A nanobody against a Planctomycetaceae protein, edit by edit

An aspartate sits in a loop of this target, a lone negative charge in a stretch rich in arginine, lysine and glycine. Beside it, helices present a largely hydrophobic surface. The target is a Planctomycetaceae protein, or possibly one domain of it, annotated as "Signal peptide prediction".

Target sequence: MIIQILKWIWVSPWSLVGLVIGLISCSTGGSGRRVDHTLEFQGGLACWLLERTPIGAIAITVGHVILARNQAALDFTRNHERVHVKQYEKWGPLFVPAYFLLSGIVWMRGGKAYRDNPFEVEAFAIDDPHNHRPIV

The starting binder was a nanobody of 116 residues: QVQLQESGGGLVQAGGSLRLSCVASGRISSLSGTVWFRQAPGKERKFVAAITDFFPTYAESVKGRFTISRDNAKNTVHLQMNSLKPEDTAVYYCHSRDEKTDDEYWGKGTQVTVSS

The predicted pose of the binder on its target:
Amino acid sequence: MIIQILKWIWVSPWSLVGLVIGLISCSTGGSGRRVDHTLEFQGGLACWLLERTPIGAIAITVGHVILARNQAALDFTRNHERVHVKQYEKWGPLFVPAYFLLSGIVWMRGGKAYRDNPFEVEAFAIDDPHNHRPIV
Amino acid sequence: QVQLQESGGGLVQAGGSLRLSCVASGRISSLSGTVWFRQAPGKERKFVAAITDFFPTYAESVKGRFTISRDNAKNTVHLQMNSLKPEDTAVYYCHSRDEKTDDEYWGKGTQVTVSS
Repeated sequence: MIIQILKWIWVSPWSLVGLVIGLISCSTGGSGRRVDHTLEFQGGLACWLLERTPIGAIAITVGHVILARNQAALDFTRNHERVHVKQYEKWGPLFVPAYFLLSGIVWMRGGKAYRDNPFEVEAFAIDDPHNHRPIV
Repeated sequence: QVQLQESGGGLVQAGGSLRLSCVASGRISSLSGTVWFRQAPGKERKFVAAITDFFPTYAESVKGRFTISRDNAKNTVHLQMNSLKPEDTAVYYCHSRDEKTDDEYWGKGTQVTVSS
């Protein structure tokens, strides 16, 4: 209990940002639930924001919060996104700056900013959603 | 085409050490990184450790006991396994992805057996 509270504090502001988006998602037609020490939200504002991402994301992790377009997207990506939760817990508030810096370096070296990002290499190595089932 | 070859597996007593090697050959200049997986009998293949140009990462079950390192001069990735436990018994595979073609390459695996 107390260790998880400390992790939430350490990863703030990102966990707070995720929570706010998730709560608004509940107010705008979506739903949320607690899974272990994370919060999961689908639909509503979360869906609206994800539809407008340049990469066409179906789910995203913000601190301890997983946001998805719908329940199917949430179920499909849960284990992959939970790797990002642990990365947030390790890097704290620096995770987002580090993620973008490393993606930028990868892109400048001629690699793929998303897929070759070391945080994504780890996440896909642990759980690649495409190995579970075909993409809908 | 790229080929990956693991070596260094074997039988060791609990508490012992082994060093695995993964040697890459062929068109290797575009490989992004190397990942070690392991598969125990009757179980799913699981992540062990990865190394890229930036930093290594480890599964929680091996953190502090295993060290992954890279020798670019020999196109070899090593996995140093210390304080081995019977739970570490598995076939260990190395895996790499070509960052330009997205082709994936796997080694044939090397058996690691840790006796109590």

Every structure and outcome described here was computed, and none was measured. Residues are numbered sequentially along each chain, without an antibody numbering scheme.

At the start, the binder's CDR3 loop faced that aspartate, Asp116, while CDR2 and part of the framework lay against the helices. A script chose the edits, and each variant was compared with the parent sequence, meaning the best design up to that point.

The first variant combined Val35Leu in CDR1 with Phe55Val in CDR2, and it ranked far worse. Val35 had rested on the target's Ala125, while Phe55 had spread across its Trp91, Leu102, Pro118 and Phe119. The variant could not be placed reliably on the target. Valine probably covers too little of that hydrophobic patch, though the larger leucine may also have contributed.

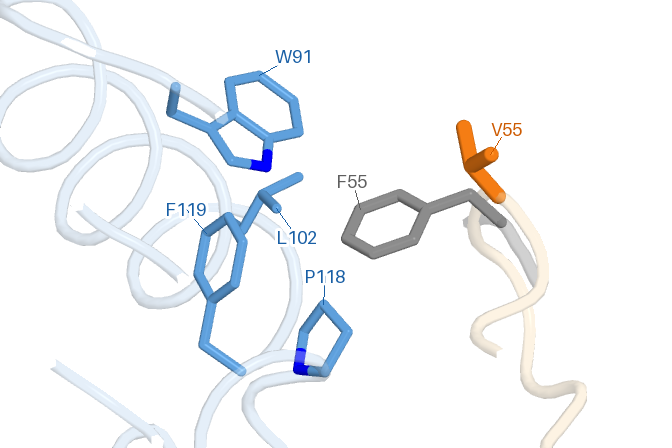
Phe55Val, laid onto the earlier design's pose, with the old side chain in gray, the new one in orange and the target's Trp91, Leu102, Pro118 and Phe119 in blue. Dashes in these pictures mark polar contacts in a single prediction; the text goes by what most predictions agree on, which may be fewer bonds.

With Asp53Asn and Phe54Leu in CDR2 and Asp102Thr in CDR3, predicted affinity was much lower. The two aspartates had formed salt bridges to the target's Arg109 and Lys112, respectively, and Phe54 had lain against its Leu102, Ile105, Val106 and Pro118. No dependable pose emerged. Two charges and an aromatic ring went at once, so their effects could not be separated.

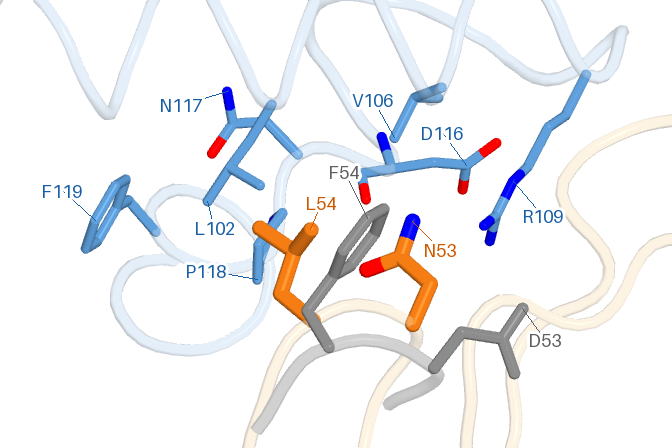
Phe54Leu and Asp53Asn, laid onto the earlier design's pose, near target residues including Leu102, Val106, Arg109 and Pro118.

Asp53Leu with Phe55Tyr made the nanobody far less likely to bind, by the model. Leucine could not keep the salt bridge to the target's Arg109, and tyrosine brought a hydroxyl to a ring that had sat among nonpolar side chains. Burying an unpaired hydroxyl is costly, but with the pose uncertain, that was only a possible cause.

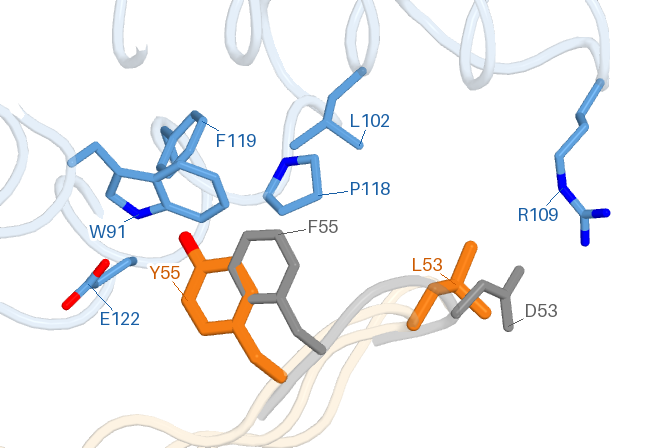
Phe55Tyr and Asp53Leu with the target's Trp91, Leu102, Arg109, Pro118, Phe119 and Glu122.

Ser32Phe, a single edit in CDR1, ranked worse. The serine had only grazed the target's Asp116, so there was little contact to lose. The variant had no convincing pose, which suggested that the large ring was hard to accommodate in this parent sequence.

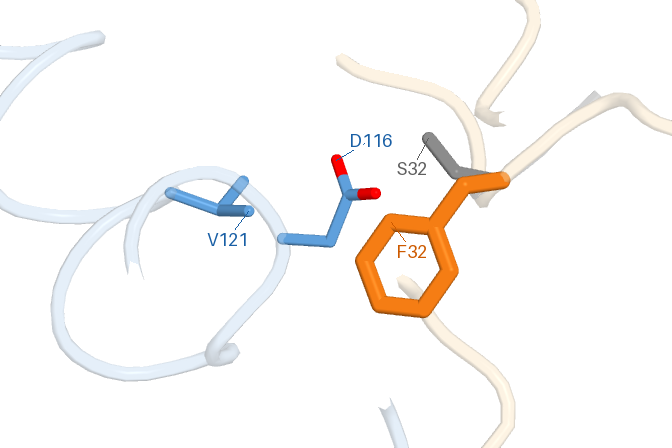
Ser32Phe beside the target's Asp116 and Val121.

Glu99Ser in CDR3 improved the modelled interface greatly. The glutamate had pressed against the target's Asp116, putting two negative charges together. The small, neutral serine only brushed Gly111, Lys112 and Asp116, and the binder's Ser32 now packed against Asp116 and hydrogen-bonded to it. Relief of charge repulsion was the likeliest reason for the gain. This variant became the parent sequence.

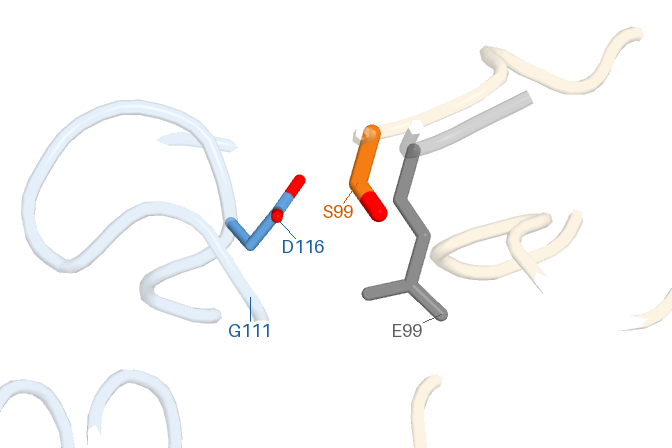
Glu99Ser beside the target's Gly111 and Asp116.

Pairing Phe55Val with Lys100Arg in CDR3 gave a much lower predicted affinity. Lys100 had hardly reached the target's Lys112, and arginine kept its charge, whereas Phe55 had covered four hydrophobic residues. The model again found no reliable placement, and suspicion fell mainly on the missing ring.

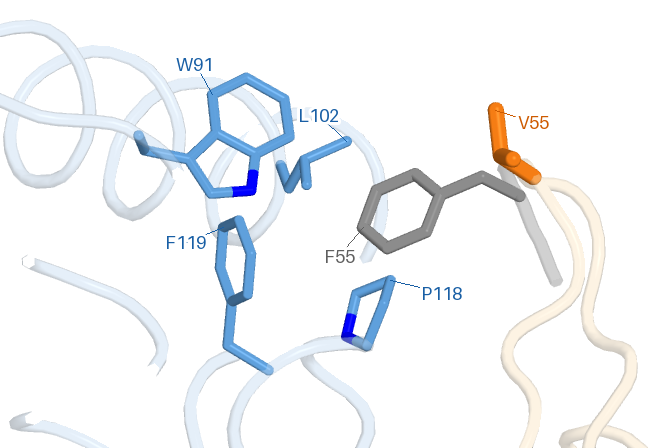
Phe55Val with the target's Trp91, Leu102, Pro118 and Phe119.

Ser32Asn, Lys100Arg and Asp102Ser together left the ranking about level, and the parent sequence was kept. Asn32 preserved the hydrogen bond to the target's Asp116, and Arg100 stayed marginal. Ser102 gave up the salt bridge to Lys112, while the binder's Arg97 no longer sat close to that lysine's like charge. The salt bridge therefore seemed dispensable, unless these effects cancelled. Tolerance of Arg100 also pointed to Phe55Val as the trouble in the previous variant.

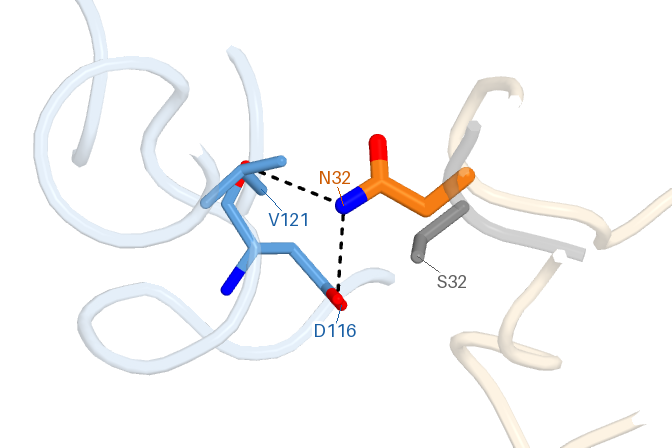
Ser32Asn beside the target's Asp116 and Val121.

The modelled interface deteriorated sharply with Val35Ile and Phe55Ile. Val35 had been in only faint contact with the target's Val121 and Ala125, while Phe55 still lay on the patch around Pro118. No trustworthy pose was found. Isoleucine is hydrophobic but branched, so the result hinted that this patch wanted a flat ring, although Val35Ile was not cleared.

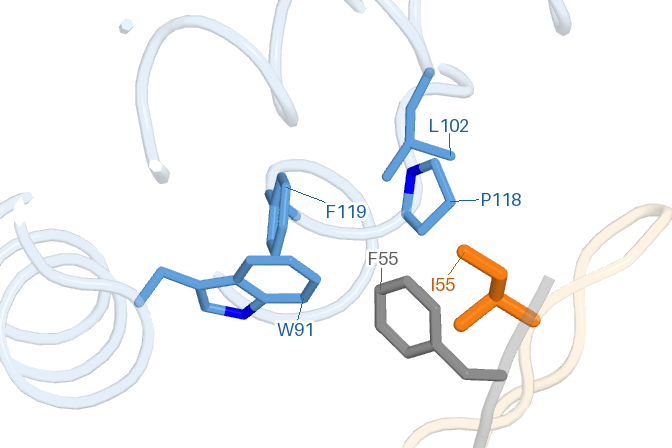
Phe55Ile with the target's Trp91, Leu102, Pro118 and Phe119.

A variant carrying Ser32Phe, Asp53Leu and Thr57Ile was more likely to bind, by the model, and became the parent sequence. Phe32 traded the hydrogen bond to Asp116 for packing on the target's Arg109, Gly110 and Gly111. Leu53 exchanged its salt bridge for contact with Val106 and Arg109, and Ile57 in CDR2 lay against Glu122 as threonine had. The binder's Ser99 now hydrogen-bonded to Asp116, and its framework residues Phe37 and Arg45 reached the target's Pro129 and His130.

Glycines leave backbone exposed for a ring to lie on, and arginine has a nonpolar stem, which may explain why hydrophobic residues suited this spot. No single edit could take the credit. Ser32Phe had ranked worse alone in the starting design, so its effect apparently depended on the surrounding sequence.

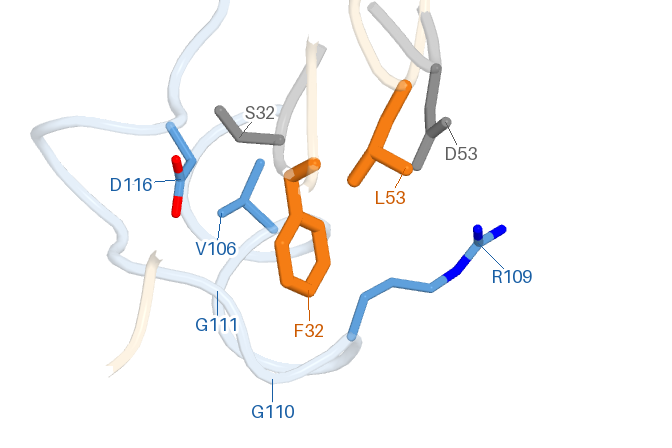
Ser32Phe and Asp53Leu with the target's Val106, Arg109, Gly110, Gly111 and Asp116.

Predicted affinity was lower with Phe55Trp, Ile57Asn and Ser99Asp. In this parent sequence Phe55 touched the target's Leu102 and Pro118; tryptophan reached Trp91 and Phe119 as well, and Asn57 stayed on Glu122. Asp99 kept its own backbone hydrogen bond to Lys112 but lost the serine's bonds to Asp116 and to the Lys112 backbone. Returning an acid to this loop plausibly outweighed any extra packing.

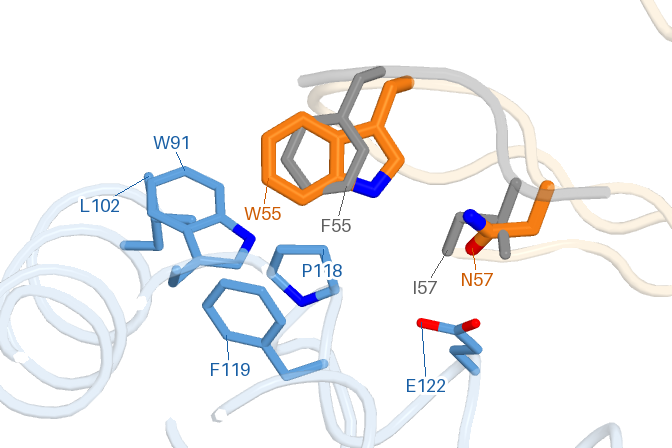
Phe55Trp and Ile57Asn with the target's Trp91, Leu102, Pro118, Phe119 and Glu122.

Thr52Met in CDR2, together with Ser99His, ranked far worse. Thr52 had fitted against the target's Pro118 and Val121, and Ser99 had been hydrogen-bonded to Lys112 and Asp116. Both replacements were bulkier, and either might have crowded its site, but the predicted pose was too uncertain to tell.

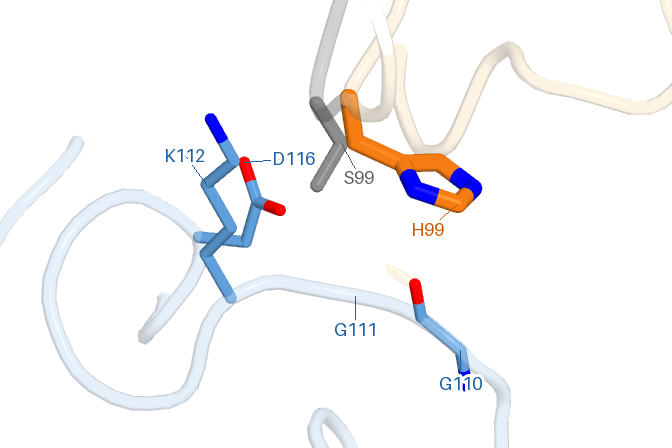
Ser99His with the target's Gly110, Gly111, Lys112 and Asp116.

Phe32His and Phe54Met caused the modelled interface to deteriorate. His32 only skimmed the target's Gly110, Gly111 and Asp116, where phenylalanine had packed on the loop. Met54 reached the same four residues as Phe54. The binder's Leu53 gained a backbone hydrogen bond to Arg109, but its Phe37, Arg45 and Thr52 each lost a contact, and its Glu104 came near the like-charged Asp128. The smaller, more polar ring may have loosened the fit, though methionine could share the blame.

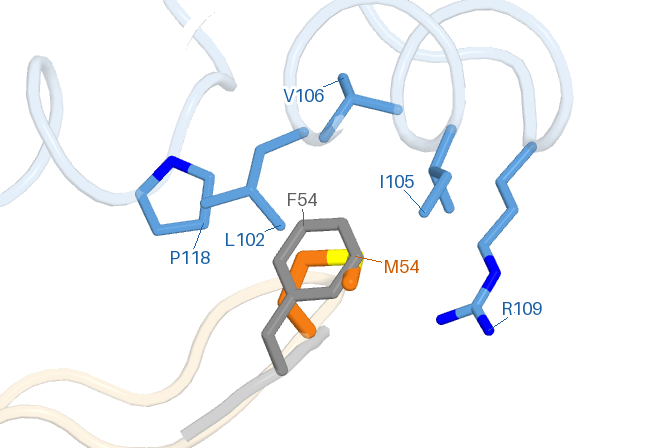
Phe54Met with the target's Leu102, Ile105, Val106, Arg109 and Pro118.

By the model, a nanobody with Phe32Leu, Thr52Asn and Ser99Lys was much less likely to bind. These edits removed the ring from the target's glycines, put a polar amide at the contact with Pro118 and Val121, and replaced the hydrogen-bonding serine. No clear pose remained. Lysine might have been expected to suit Asp116, but it is long, and the target's Lys112 and Arg115 lay nearby.

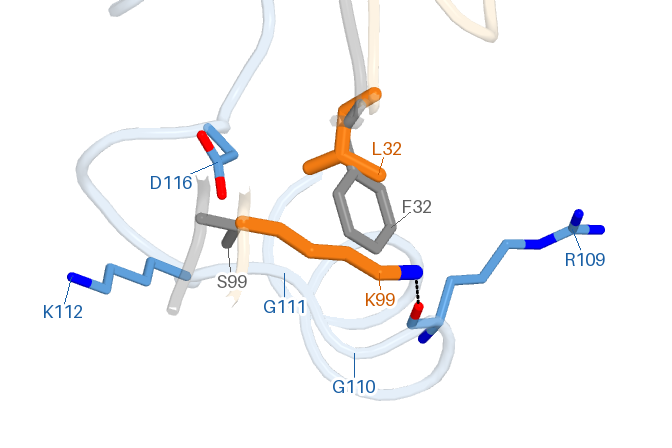
Ser99Lys and Phe32Leu with the target's Arg109, Gly110, Gly111, Lys112 and Asp116.

Phe54Tyr with Arg97Asn in CDR3 lowered predicted affinity steeply. Arg97 had formed a salt bridge with the target's Asp116 and packed against Arg115 despite their shared charge. Asparagine could offer neither that reach nor that charge, and tyrosine added a hydroxyl at a hydrophobic contact. Either could explain why the model failed to settle on a pose.

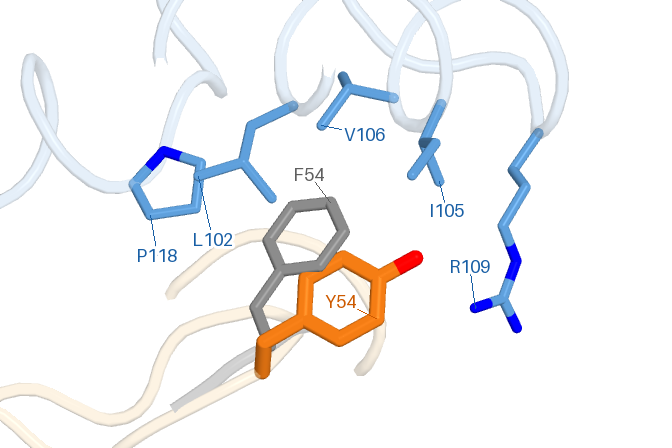
Phe54Tyr with the target's Leu102, Ile105, Val106, Arg109 and Pro118.

Ile28Thr in CDR1 made no appreciable difference to the ranking and was not carried forward. Neither side chain was in lasting contact with the target, so the added polarity presumably had nothing to act on.

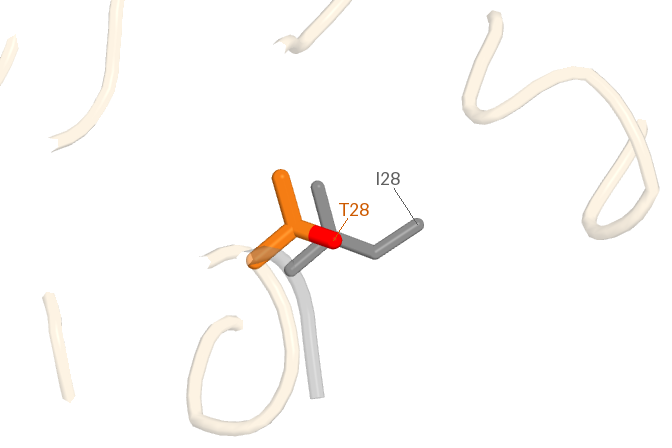
Ile28Thr, with no target residue close enough to be drawn.

For Phe54Leu, Ser99Trp and the CDR3 edit Glu104Lys, the modelled interface deteriorated badly. Leu54 kept the same partners as phenylalanine, and Lys104 lost a faint contact with the target's His132. Trp99 lay on Gly110 without any of the serine's hydrogen bonds. The binder's Phe32 and Leu53 both stopped packing on Arg109, although Leu53 gained a backbone hydrogen bond to it. The bulky tryptophan seemed the likeliest source of disruption, but it was not tested alone.

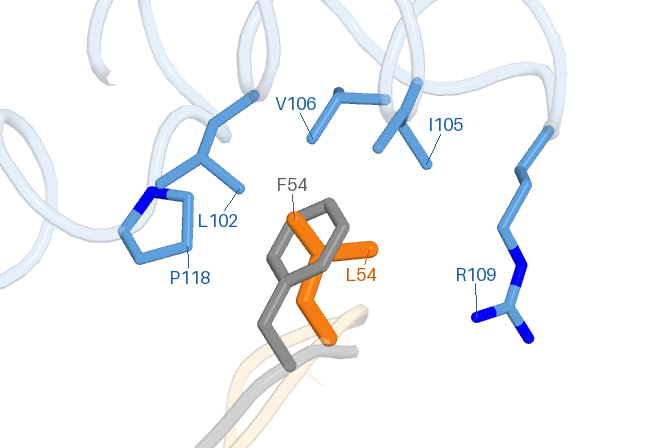
Phe54Leu with the target's Leu102, Ile105, Val106, Arg109 and Pro118.

Gly33Ser in CDR1 and Glu104His together raised predicted affinity, and both entered the parent sequence. Gly33 had made no steady contact, whereas serine packed against the target's Val121. His104 lightly touched Arg115, where the glutamate had lightly touched His132. Filling a small gap may have helped, as may removing an acid that could approach Asp128, but the two could not be told apart.

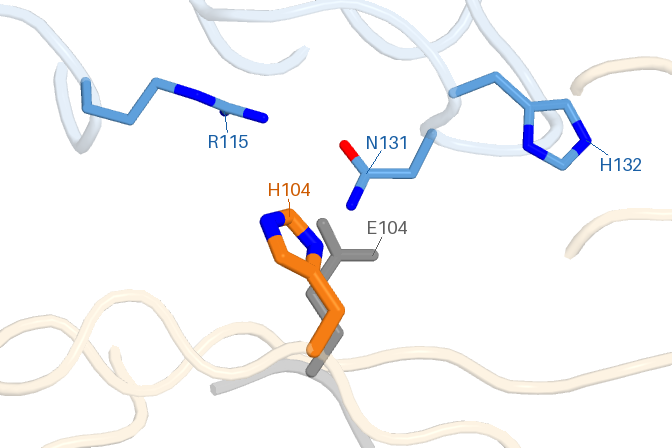
Glu104His with the target's Arg115, Asn131 and His132.

The variant with Phe32Ile and Thr52Asn ranked worse. Phe32 had covered the target's Arg109, Gly110, Gly111 and Asp116, and isoleucine retained only Asp116. Asn52 lost Val121 and scarcely met Pro118. The binder's Ser99, though unedited, also lost its hydrogen bonds to Asp116 and the Lys112 backbone, suggesting that the packing nearby had helped hold it in place.

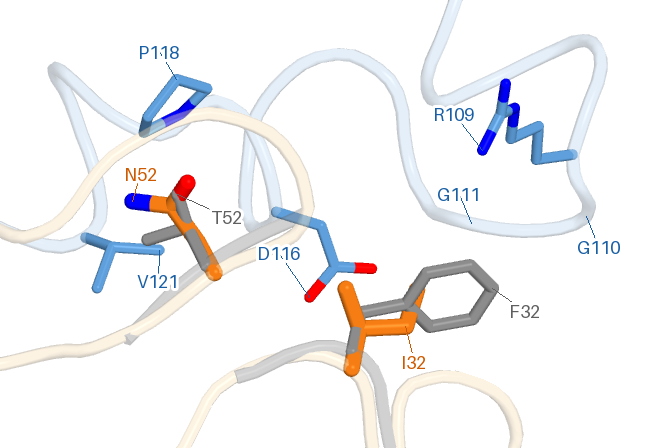
Phe32Ile and Thr52Asn with the target's Arg109, Gly110, Gly111, Asp116, Pro118 and Val121.

The best design overall was therefore the one carrying Ser32Phe, Gly33Ser, Asp53Leu, Thr57Ile, Glu99Ser and Glu104His. It ranked far better than the start, and its interface was predicted with confidence.

Final sequence: QVQLQESGGGLVQAGGSLRLSCVASGRISSLFSTVWFRQAPGKERKFVAAITLFFPIYAESVKGRFTISRDNAKNTVHLQMNSLKPEDTAVYYCHSRDSKTDDHYWGKGTQVTVSS

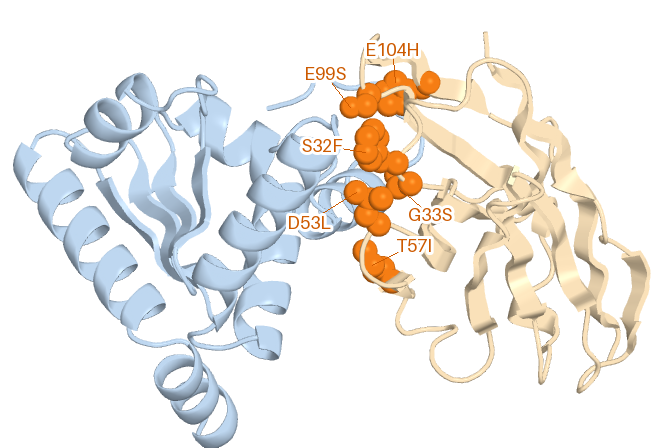
The whole final complex, with the target in pale blue, the binder in pale orange and the side chains that differ from the start as orange spheres.

Around the target's Asp116, the predictions favored a small, neutral hydrogen-bonding residue at binder position 99, with Arg97 supplying the salt bridge. Glu99Ser was the only gain traced to a single edit, and every variant that put an acidic or bulky residue there afterwards ranked worse. Once that serine was present, the preferred combination had Phe32 on the target's glycines, Leu53 on Arg109 and Ile57 on Glu122.

On the helices, the predictions favored phenylalanine at binder positions 54 and 55, covering the surface around the target's Leu102 and Pro118, with compact Thr52 and Ser33 against Val121. The framework contributed Phe37 and Phe47 at Ala125, and a hydrogen bond from Glu44 to His130. Every variant that replaced Thr52, Phe54 or Phe55 lost ground, although always alongside other edits. By the model, the main things to avoid were giving up those two rings, crowding position 99 and placing a negative charge against Asp116.